Mutations in a minibinder against a Thermococcus TRP-repeat-containing protein

The target is a TRP-repeat-containing protein from Thermococcus.

Target sequence: MEKEELAISIFKEAQKTLKDKKLDVAKEKFENIIRLTEDPHPWLYFEACFGLVKVYIEKEDYKSAMDSAFKALLHAPNQEVYLLGVERVRSILAIIKKSGRLSDLTDSFHKIEDKNEELYYFSKALNALARENYKEVYLTADKLKTDELKNILYSLLED

Starting binder, our first reference: MSKVTREIIKKLKKFNEGFVEFLRNFSKINGALSDKFLDKAAADAKRLVELAKKDFIEADRAAQ

This is the structural model for those sequences.
């Protein structure tokens, strides 16, 4: 059986176990998809990373949720999918903010720096926001050229 | 379009619909997202599937 058919089968199981609230099982299954699909199937990889986001949000592990979201964005198959992933990140951060848990995002996402400079600065801005260092958020946002990322930061600063 | 490609697209469609439902359920709990934003998320889910279909159709054509 090709890796492709295996990954599709696991994806169905991952979604079912997540719907059934078997979060640790769902986590393992989405992680398996990610290992199988990085290079021949960026579409399944991208969606499996957001499968992990769903798992981590339900586990209230917002740091790991954001780590998985950044992994999806780093491996988006093209710019259009990347920007659609950015909109998913906007909704995830709105959920985290409404939950009062933005402070969970204080750690650096240093593994991004060598792969995507804009996502690195975005992650640094989120770190600054988590520490309520609003001056640093604005200074770091000025380094972003992608309006969608800037607008997420500005929306998070609003009440 | 091959049988495997059709299955991938079917699973992506179901997952994207499920992601929108996930966002809706969280928004019911804490009000984080407006109805307008959730409608856009649903439209974005359809666009993701259409982009995947386009890529897979082009891959099938190139293989012939």
């Amino acid at each position: 059986m090709e890796k492709e058919e295996l990954a599709i089968s696991i994806f169905k199981e991952a979604q079912k176990t997540l719907k059934d609230k078997k979060l640790d099982v769902a986590k393992e299954k989405f992680e398996n998809i990610i290992r199988l699909t990085e290079d021949p199937h960026p579409w399944l990889y991208f969606e499996a990373c957001f499968g992990l986001v769903k798992v981590y949000i339900e586990k209230e592990d917002y740091k790991s949720a954001m780590d998985s979201a950044f992994k999806a964005l780093l491996h988006a198959p093209n710019q259009e999918v990347y920007l659609l992933g950015v909109e998913r990140v906007r909704s995830i951060l709105a959920i985290i903010k409404k939950s009062g848990r933005l402070s969970d995002l204080t750690d650096s996402f240093h593994k991004i720096e060598d792969k995507n400079e804009e996502l690195y600065y975005f992650s640094k801005a989120l770190n600054a926001l988590a520490r309520e260092n609003y001056k640093e958020v604005y200074l770091t946002a000025d380094k972003l050229k992608t309006d969608e990322l800037k607008n997420i930061l500005y929306s998070l600063l609003e009440d | 379009m091959s049988k495997v490609t059709r299955e991938i697209i079917k699973k992506l469609k179901k997952f994207n619909e499920g992601f929108v439902e996930f966002l809706r359920n969280f928004s019911k709990i804490n009000g984080a997202l407006s109805d307008k934003f959730l409608d856009k998320a649903a439209a974005d889910a359809k666009r993701l599937v259409e982009l995947a279909k386009k890529d897979f159709i082009e891959a099938d054509r190139a293989a012939q």

All structures and outcomes here are computed predictions rather than laboratory measurements.

What happens when K11E reverses a charge in the binder's first helix?

Result: The mutation is predicted to be beneficial. Lys11 sits close to the target's Lys12, another positive charge. Glu11 keeps the contacts with target Ile8, Phe11 and Lys12 and adds a hydrogen bond to Gln15, while binder Glu7 gains a salt bridge to that same lysine. Relief of charge repulsion is a likely reason. This variant becomes the reference.

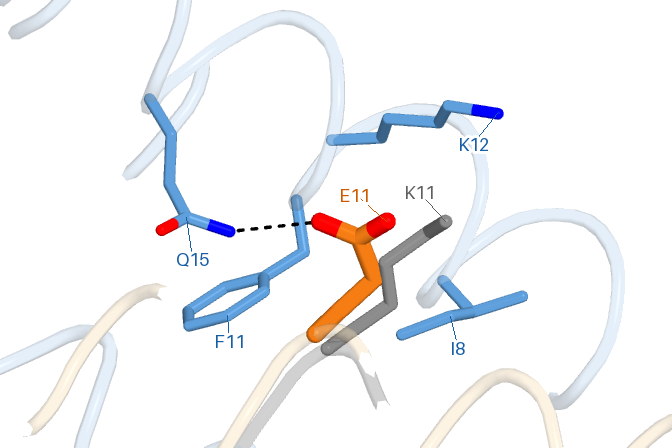
K11E beside target Ile8, Phe11, Lys12 and Gln15, with the old side chain gray, the new one orange and the target's residues blue. The close-ups each come from a single predicted structure, whose polar contacts are dashed; the text goes by what most predictions agree on, which may be fewer bonds.

Does N30T, at the end of the first helix, make a difference?

Result: It is predicted to be neutral. Both small polar side chains rest against target Lys98, and the reference stays.

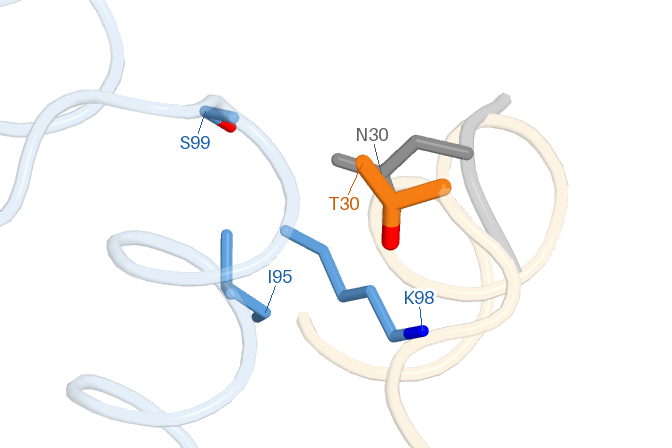
N30T near target Ile95, Lys98 and Ser99.

What if F22G removes one ring from the first helix while F26W enlarges another?

Result: The modelled interface is about as good as before, so neither is kept. Gly22 gives up contact with target Lys54 and Ile57, but Trp26 reaches both, retains Ile95 and hydrogen bonds to Glu58. The larger ring may compensate for the missing one.

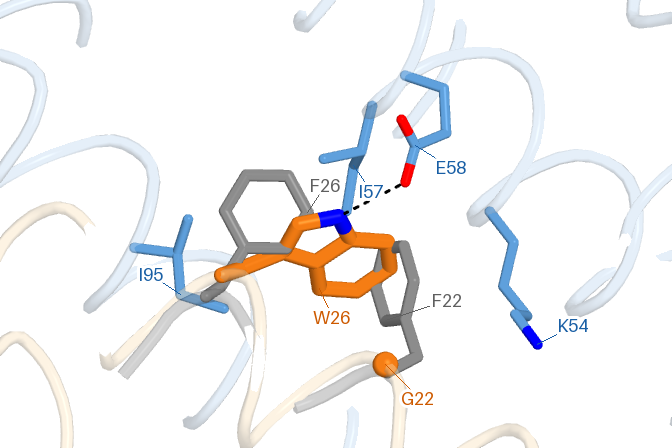
F22G and F26W with target Lys54, Ile57, Glu58 and Ile95.

How does F22D fare alongside L48M in the second helix?

Result: The pair is predicted to be neutral, and the reference stands. Asp22 trades the ring's contacts with target Lys54 and Ile57 for a salt bridge to that lysine. Flexible Met48 keeps target Val81 and Leu84 and reaches Trp43 and Phe46, without a net benefit.

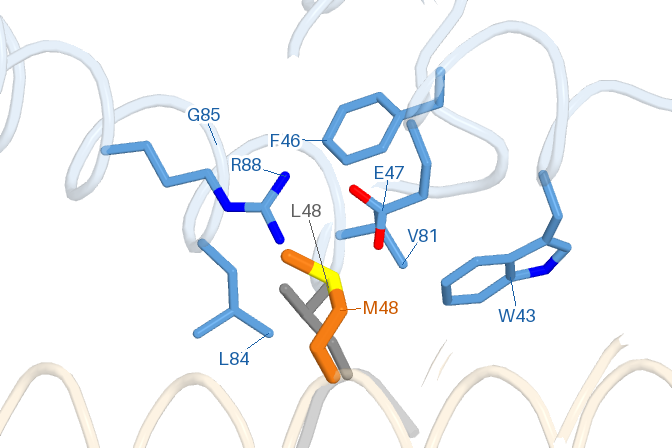
L48M among target Trp43, Phe46, Val81 and Leu84.

What does F26E do by putting an acid in place of a ring?

Result: Predicted binding hardly changes, and Phe26 stays. Glu26 still touches target Ile57 and Ile95, although its charge lies near Glu58. New contacts from binder Ile8 and Phe56 to target His41 may offset any repulsion.

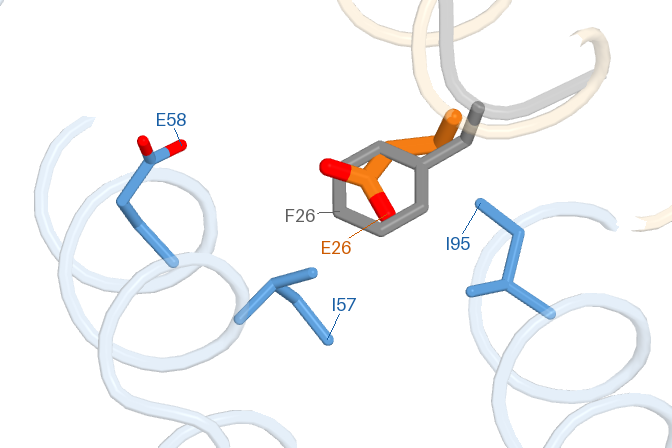
F26E beside target Ile57, Glu58 and Ile95.

Suppose we combine E11R with D55S in the second helix. What follows?

Result: The variant is predicted to bind more weakly and is set aside. Arg11 returns a positive charge to the vicinity of target Lys12 and loses the contacts with Phe11 and Gln15. Binder Glu7 loses its salt bridge too. Ser55 still touches target Trp43 but lacks the aspartate's hydrogen bond, so either mutation could contribute.

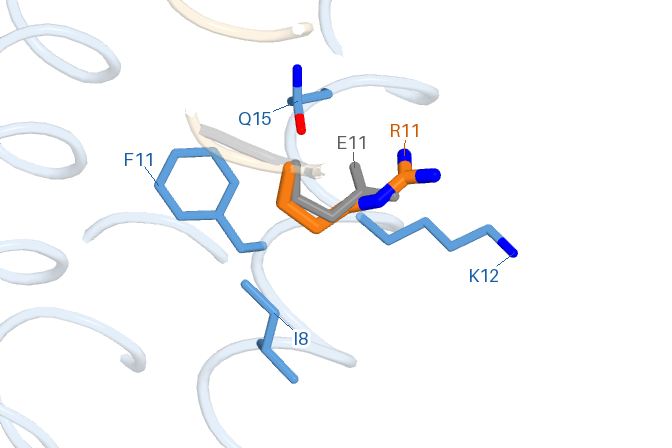
E11R with target Ile8, Phe11, Lys12 and Gln15.

And if position 11 is uncharged, with E11Q accompanied by N30T?

Result: The predicted effect is neutral, leaving the reference in place. Gln11 makes the same contacts as glutamate, including the hydrogen bond to target Gln15, and Thr30 still meets target Lys98. This suggests that position 11 can do without a negative charge.

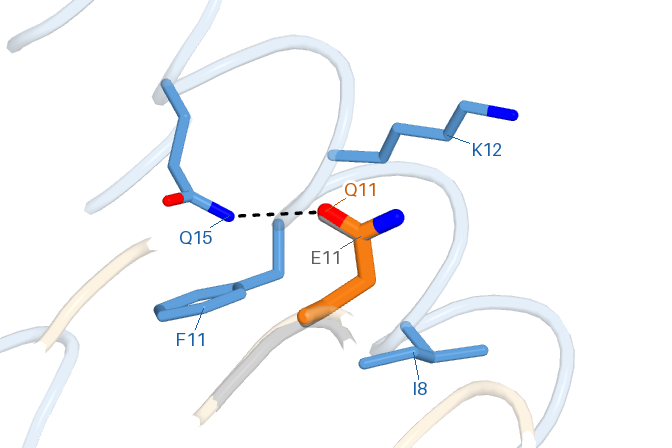
E11Q beside target Ile8, Phe11, Lys12 and Gln15.

What do you expect from I8A and F26K, both in the first helix?

Result: The modelled interface improves, and both mutations enter the reference. Lys26 forms a salt bridge with target Glu58 while staying against Ile95, a plausible fit for a long hydrocarbon stem with a charged tip. The smaller Ala8 keeps target Ile8 but loses Leu44. The salt bridge is an attractive explanation, though neither mutation is tested alone.

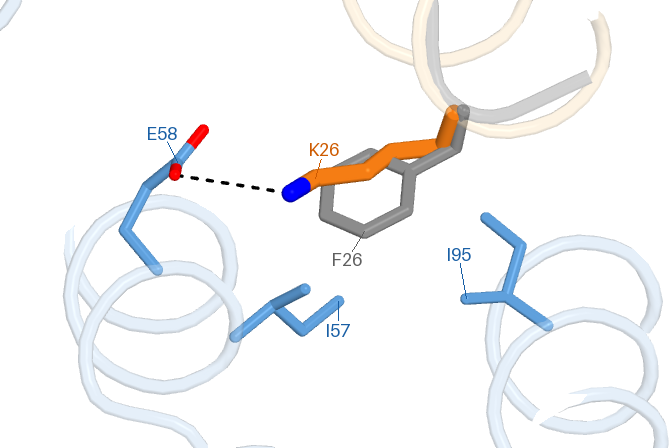
F26K with target Ile57, Glu58 and Ile95.

Does it matter if F37L shrinks a side chain early in the second helix?

Result: The mutation is predicted to be neutral and is not kept. Phe37 lies against target Arg90 and Ser91, whereas leucine only grazes the arginine. The ring appears dispensable.

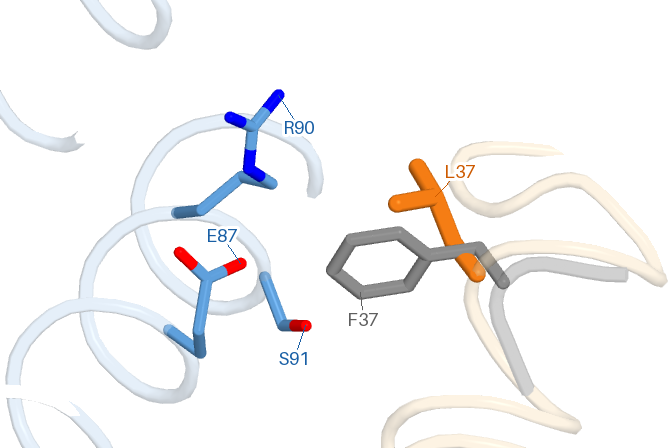
F37L near target Glu87, Arg90 and Ser91.

What about F37D, L38I and A52M together along that helix?

Result: Predicted binding stays level, and the reference holds. Asp37 forms a salt bridge with target Arg90, position 38 makes no lasting target contact, and Met52 touches target Trp43 as alanine does. Elsewhere, binder Asp44 approaches the like-charged target Glu87 and binder Phe15 loses target Phe30, so gains and losses may cancel.

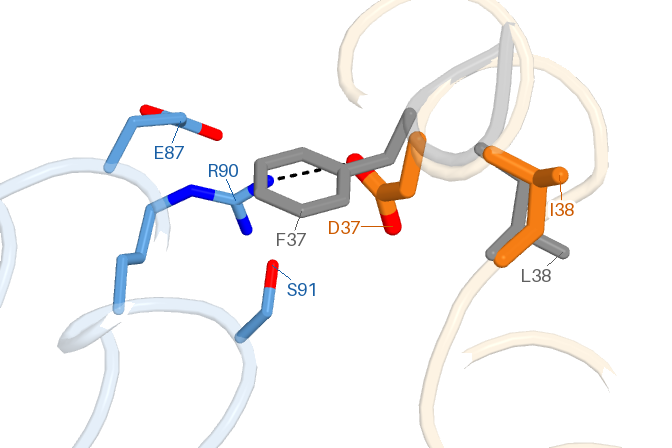
F37D and L38I with target Glu87, Arg90 and Ser91.

How does the interface respond to the larger side chains of V4I, F22Y and L51F?

Result: The modelled interface deteriorates sharply, and the variant is dropped. In the first helix, Ile4 keeps target Glu4 and Glu5, and Tyr22 adds a hydrogen bond to target Glu58. In the second, Phe51 extends beyond target Trp43 and Glu80 to Val81 and Leu84. Meanwhile, binder Arg47 loses its salt bridge to target Glu80, and binder Leu48 loses target Val81. The new ring may crowd its neighbours, but no single mutation can be blamed.

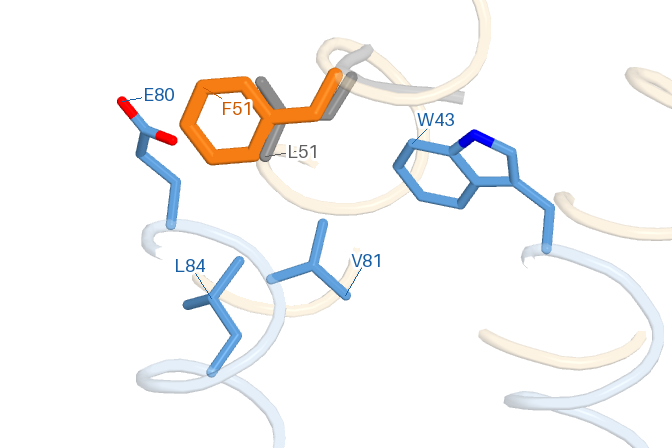
L51F among target Trp43, Glu80, Val81 and Leu84.

Where does N30T lead when joined by F37E and F56L in the second helix?

Result: This combination is predicted to boost binding and becomes the reference. Glu37 stays against target Arg90 and adds a salt bridge to it. Leu56 meets target His41 in place of Trp43, while Thr30 only brushes target Ile95, Lys98 and Ser99. Binder Leu12 and Ala32 also gain target Leu44 and Ala94, respectively. The charge pair may help, but the Asp37 variant makes one without benefit, so the credit remains with the set.

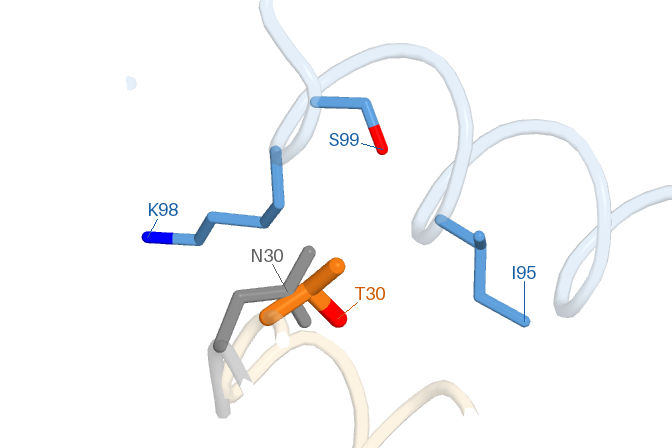
N30T beside target Ile95, Lys98 and Ser99.

What comes of A32G in the connecting loop, with D44N in the second helix?

Result: Together they are predicted to be neutral, and neither is retained. Alanine nestles against target Ala94, Ile95 and Lys98, a patch that glycine only skims. Asn44 touches target Leu84 just as aspartate does. The contacts do not explain why the looser loop contact is tolerated.

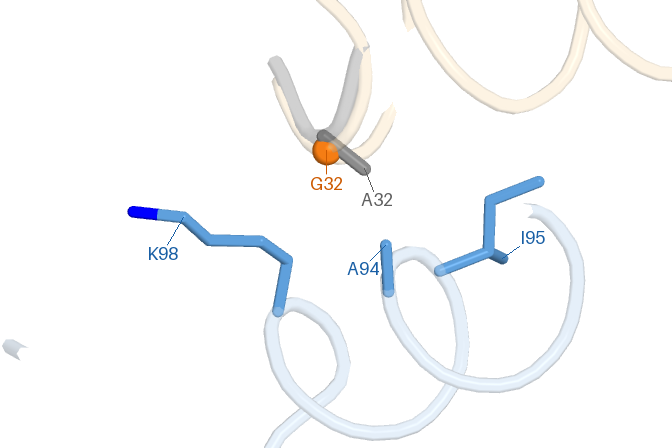
A32G near target Ala94, Ile95 and Lys98.

How does an aromatic ring, introduced by L48Y, suit the middle of the second helix?

Result: The modelled interface is neither better nor worse, so Leu48 stays. Tyrosine keeps target Val81 and Leu84, adds Trp43, Phe46 and Glu47, and hydrogen bonds to the Trp43 backbone. Possibly offsetting this, binder Glu11 loses a backbone hydrogen bond with target Gln15, and binder Leu12 loses target Phe11.

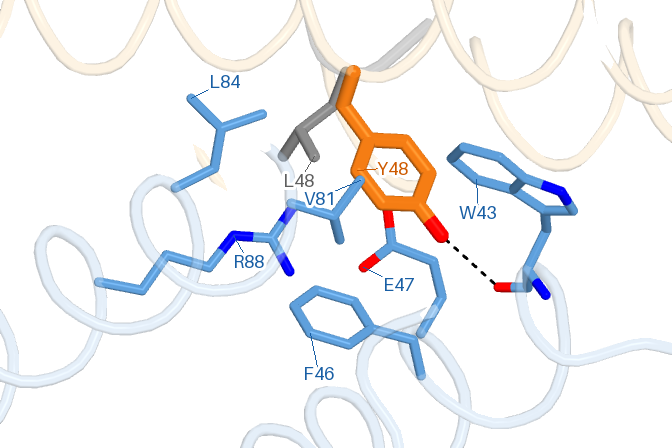
L48Y among target Trp43, Phe46, Glu47, Val81 and Leu84.

Next door, what does R47K do by exchanging one positive side chain for another?

Result: The exchange is predicted to be neutral, and Arg47 remains. Either residue pairs with target Glu80 and lies against Leu84, so the shared charge and long stem seem sufficient.

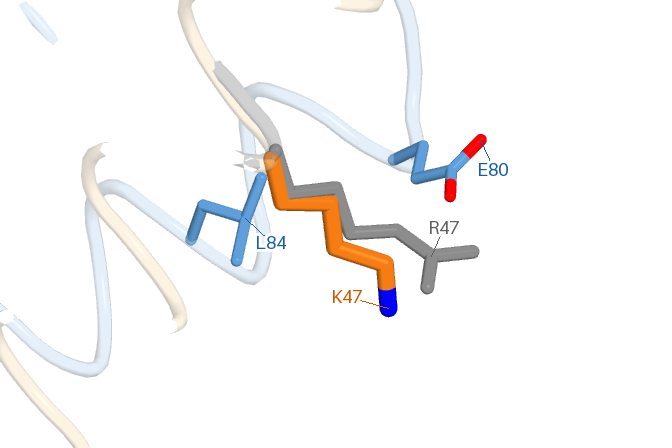
R47K with target Glu80 and Leu84.

What would V4T, E11Q and E17K do in the first helix?

Result: Predicted binding is essentially unchanged, and the reference is kept. Valine touches target Met1 and Glu5, whereas Thr4 touches target Glu4 and Glu5 and hydrogen bonds to the latter. Gln11 preserves the glutamate's contacts, and neither residue at position 17 steadily engages the target.

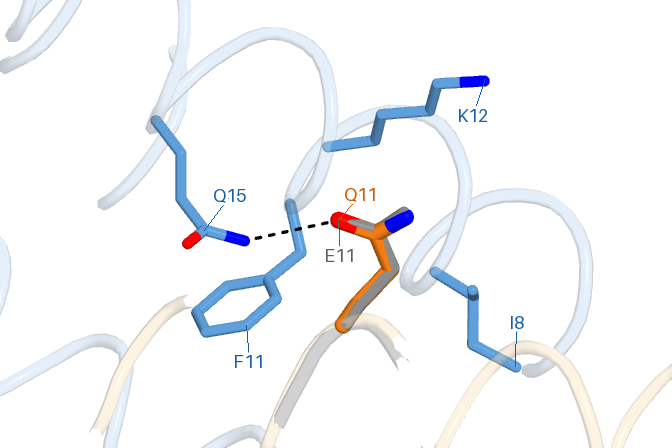
E11Q near target Ile8, Phe11, Lys12 and Gln15.

The best design overall carries I8A, K11E, F26K, N30T, F37E and F56L, and is predicted to bind far more tightly than the start, with a confidently modelled interface.

Its sequence is: MSKVTREAIKELKKFNEGFVEFLRNKSKITGALSDKELDKAAADAKRLVELAKKDLIEADRAAQ

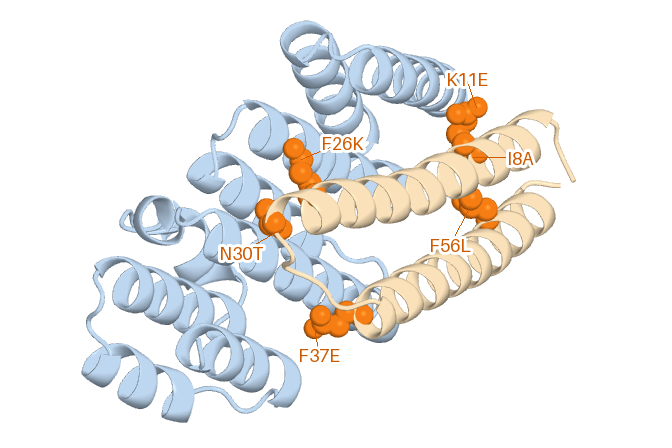
The whole final complex, with the target pale blue, the binder pale orange and the side chains that differ from the start as orange spheres.

So what does this target want from a binder? The predictions favor a hydrophobic core in which binder Leu12, Phe15 and Phe19 cover the surface around target Phe11, Leu44 and Phe50, while binder Asn16 hydrogen bonds to target Glu47 and Arg88. These positions are never varied, so their importance is inferred from contacts. On the second helix, Leu48, Leu51 and Ala52 cover target Trp43, Val81 and Leu84, and binder Asp55 hydrogen bonds to that tryptophan.

Around this core, the predictions favor complementary polar residues: glutamate or glutamine at binder position 11 for target Gln15, lysine at 26 for target Glu58, glutamate at 37 for target Arg90, and arginine or lysine at 47 for target Glu80. They disfavor a positive charge at position 11 and the combined enlargement of positions 4, 22 and 51. Extra contacts alone, as at position 48, bring no predicted gain.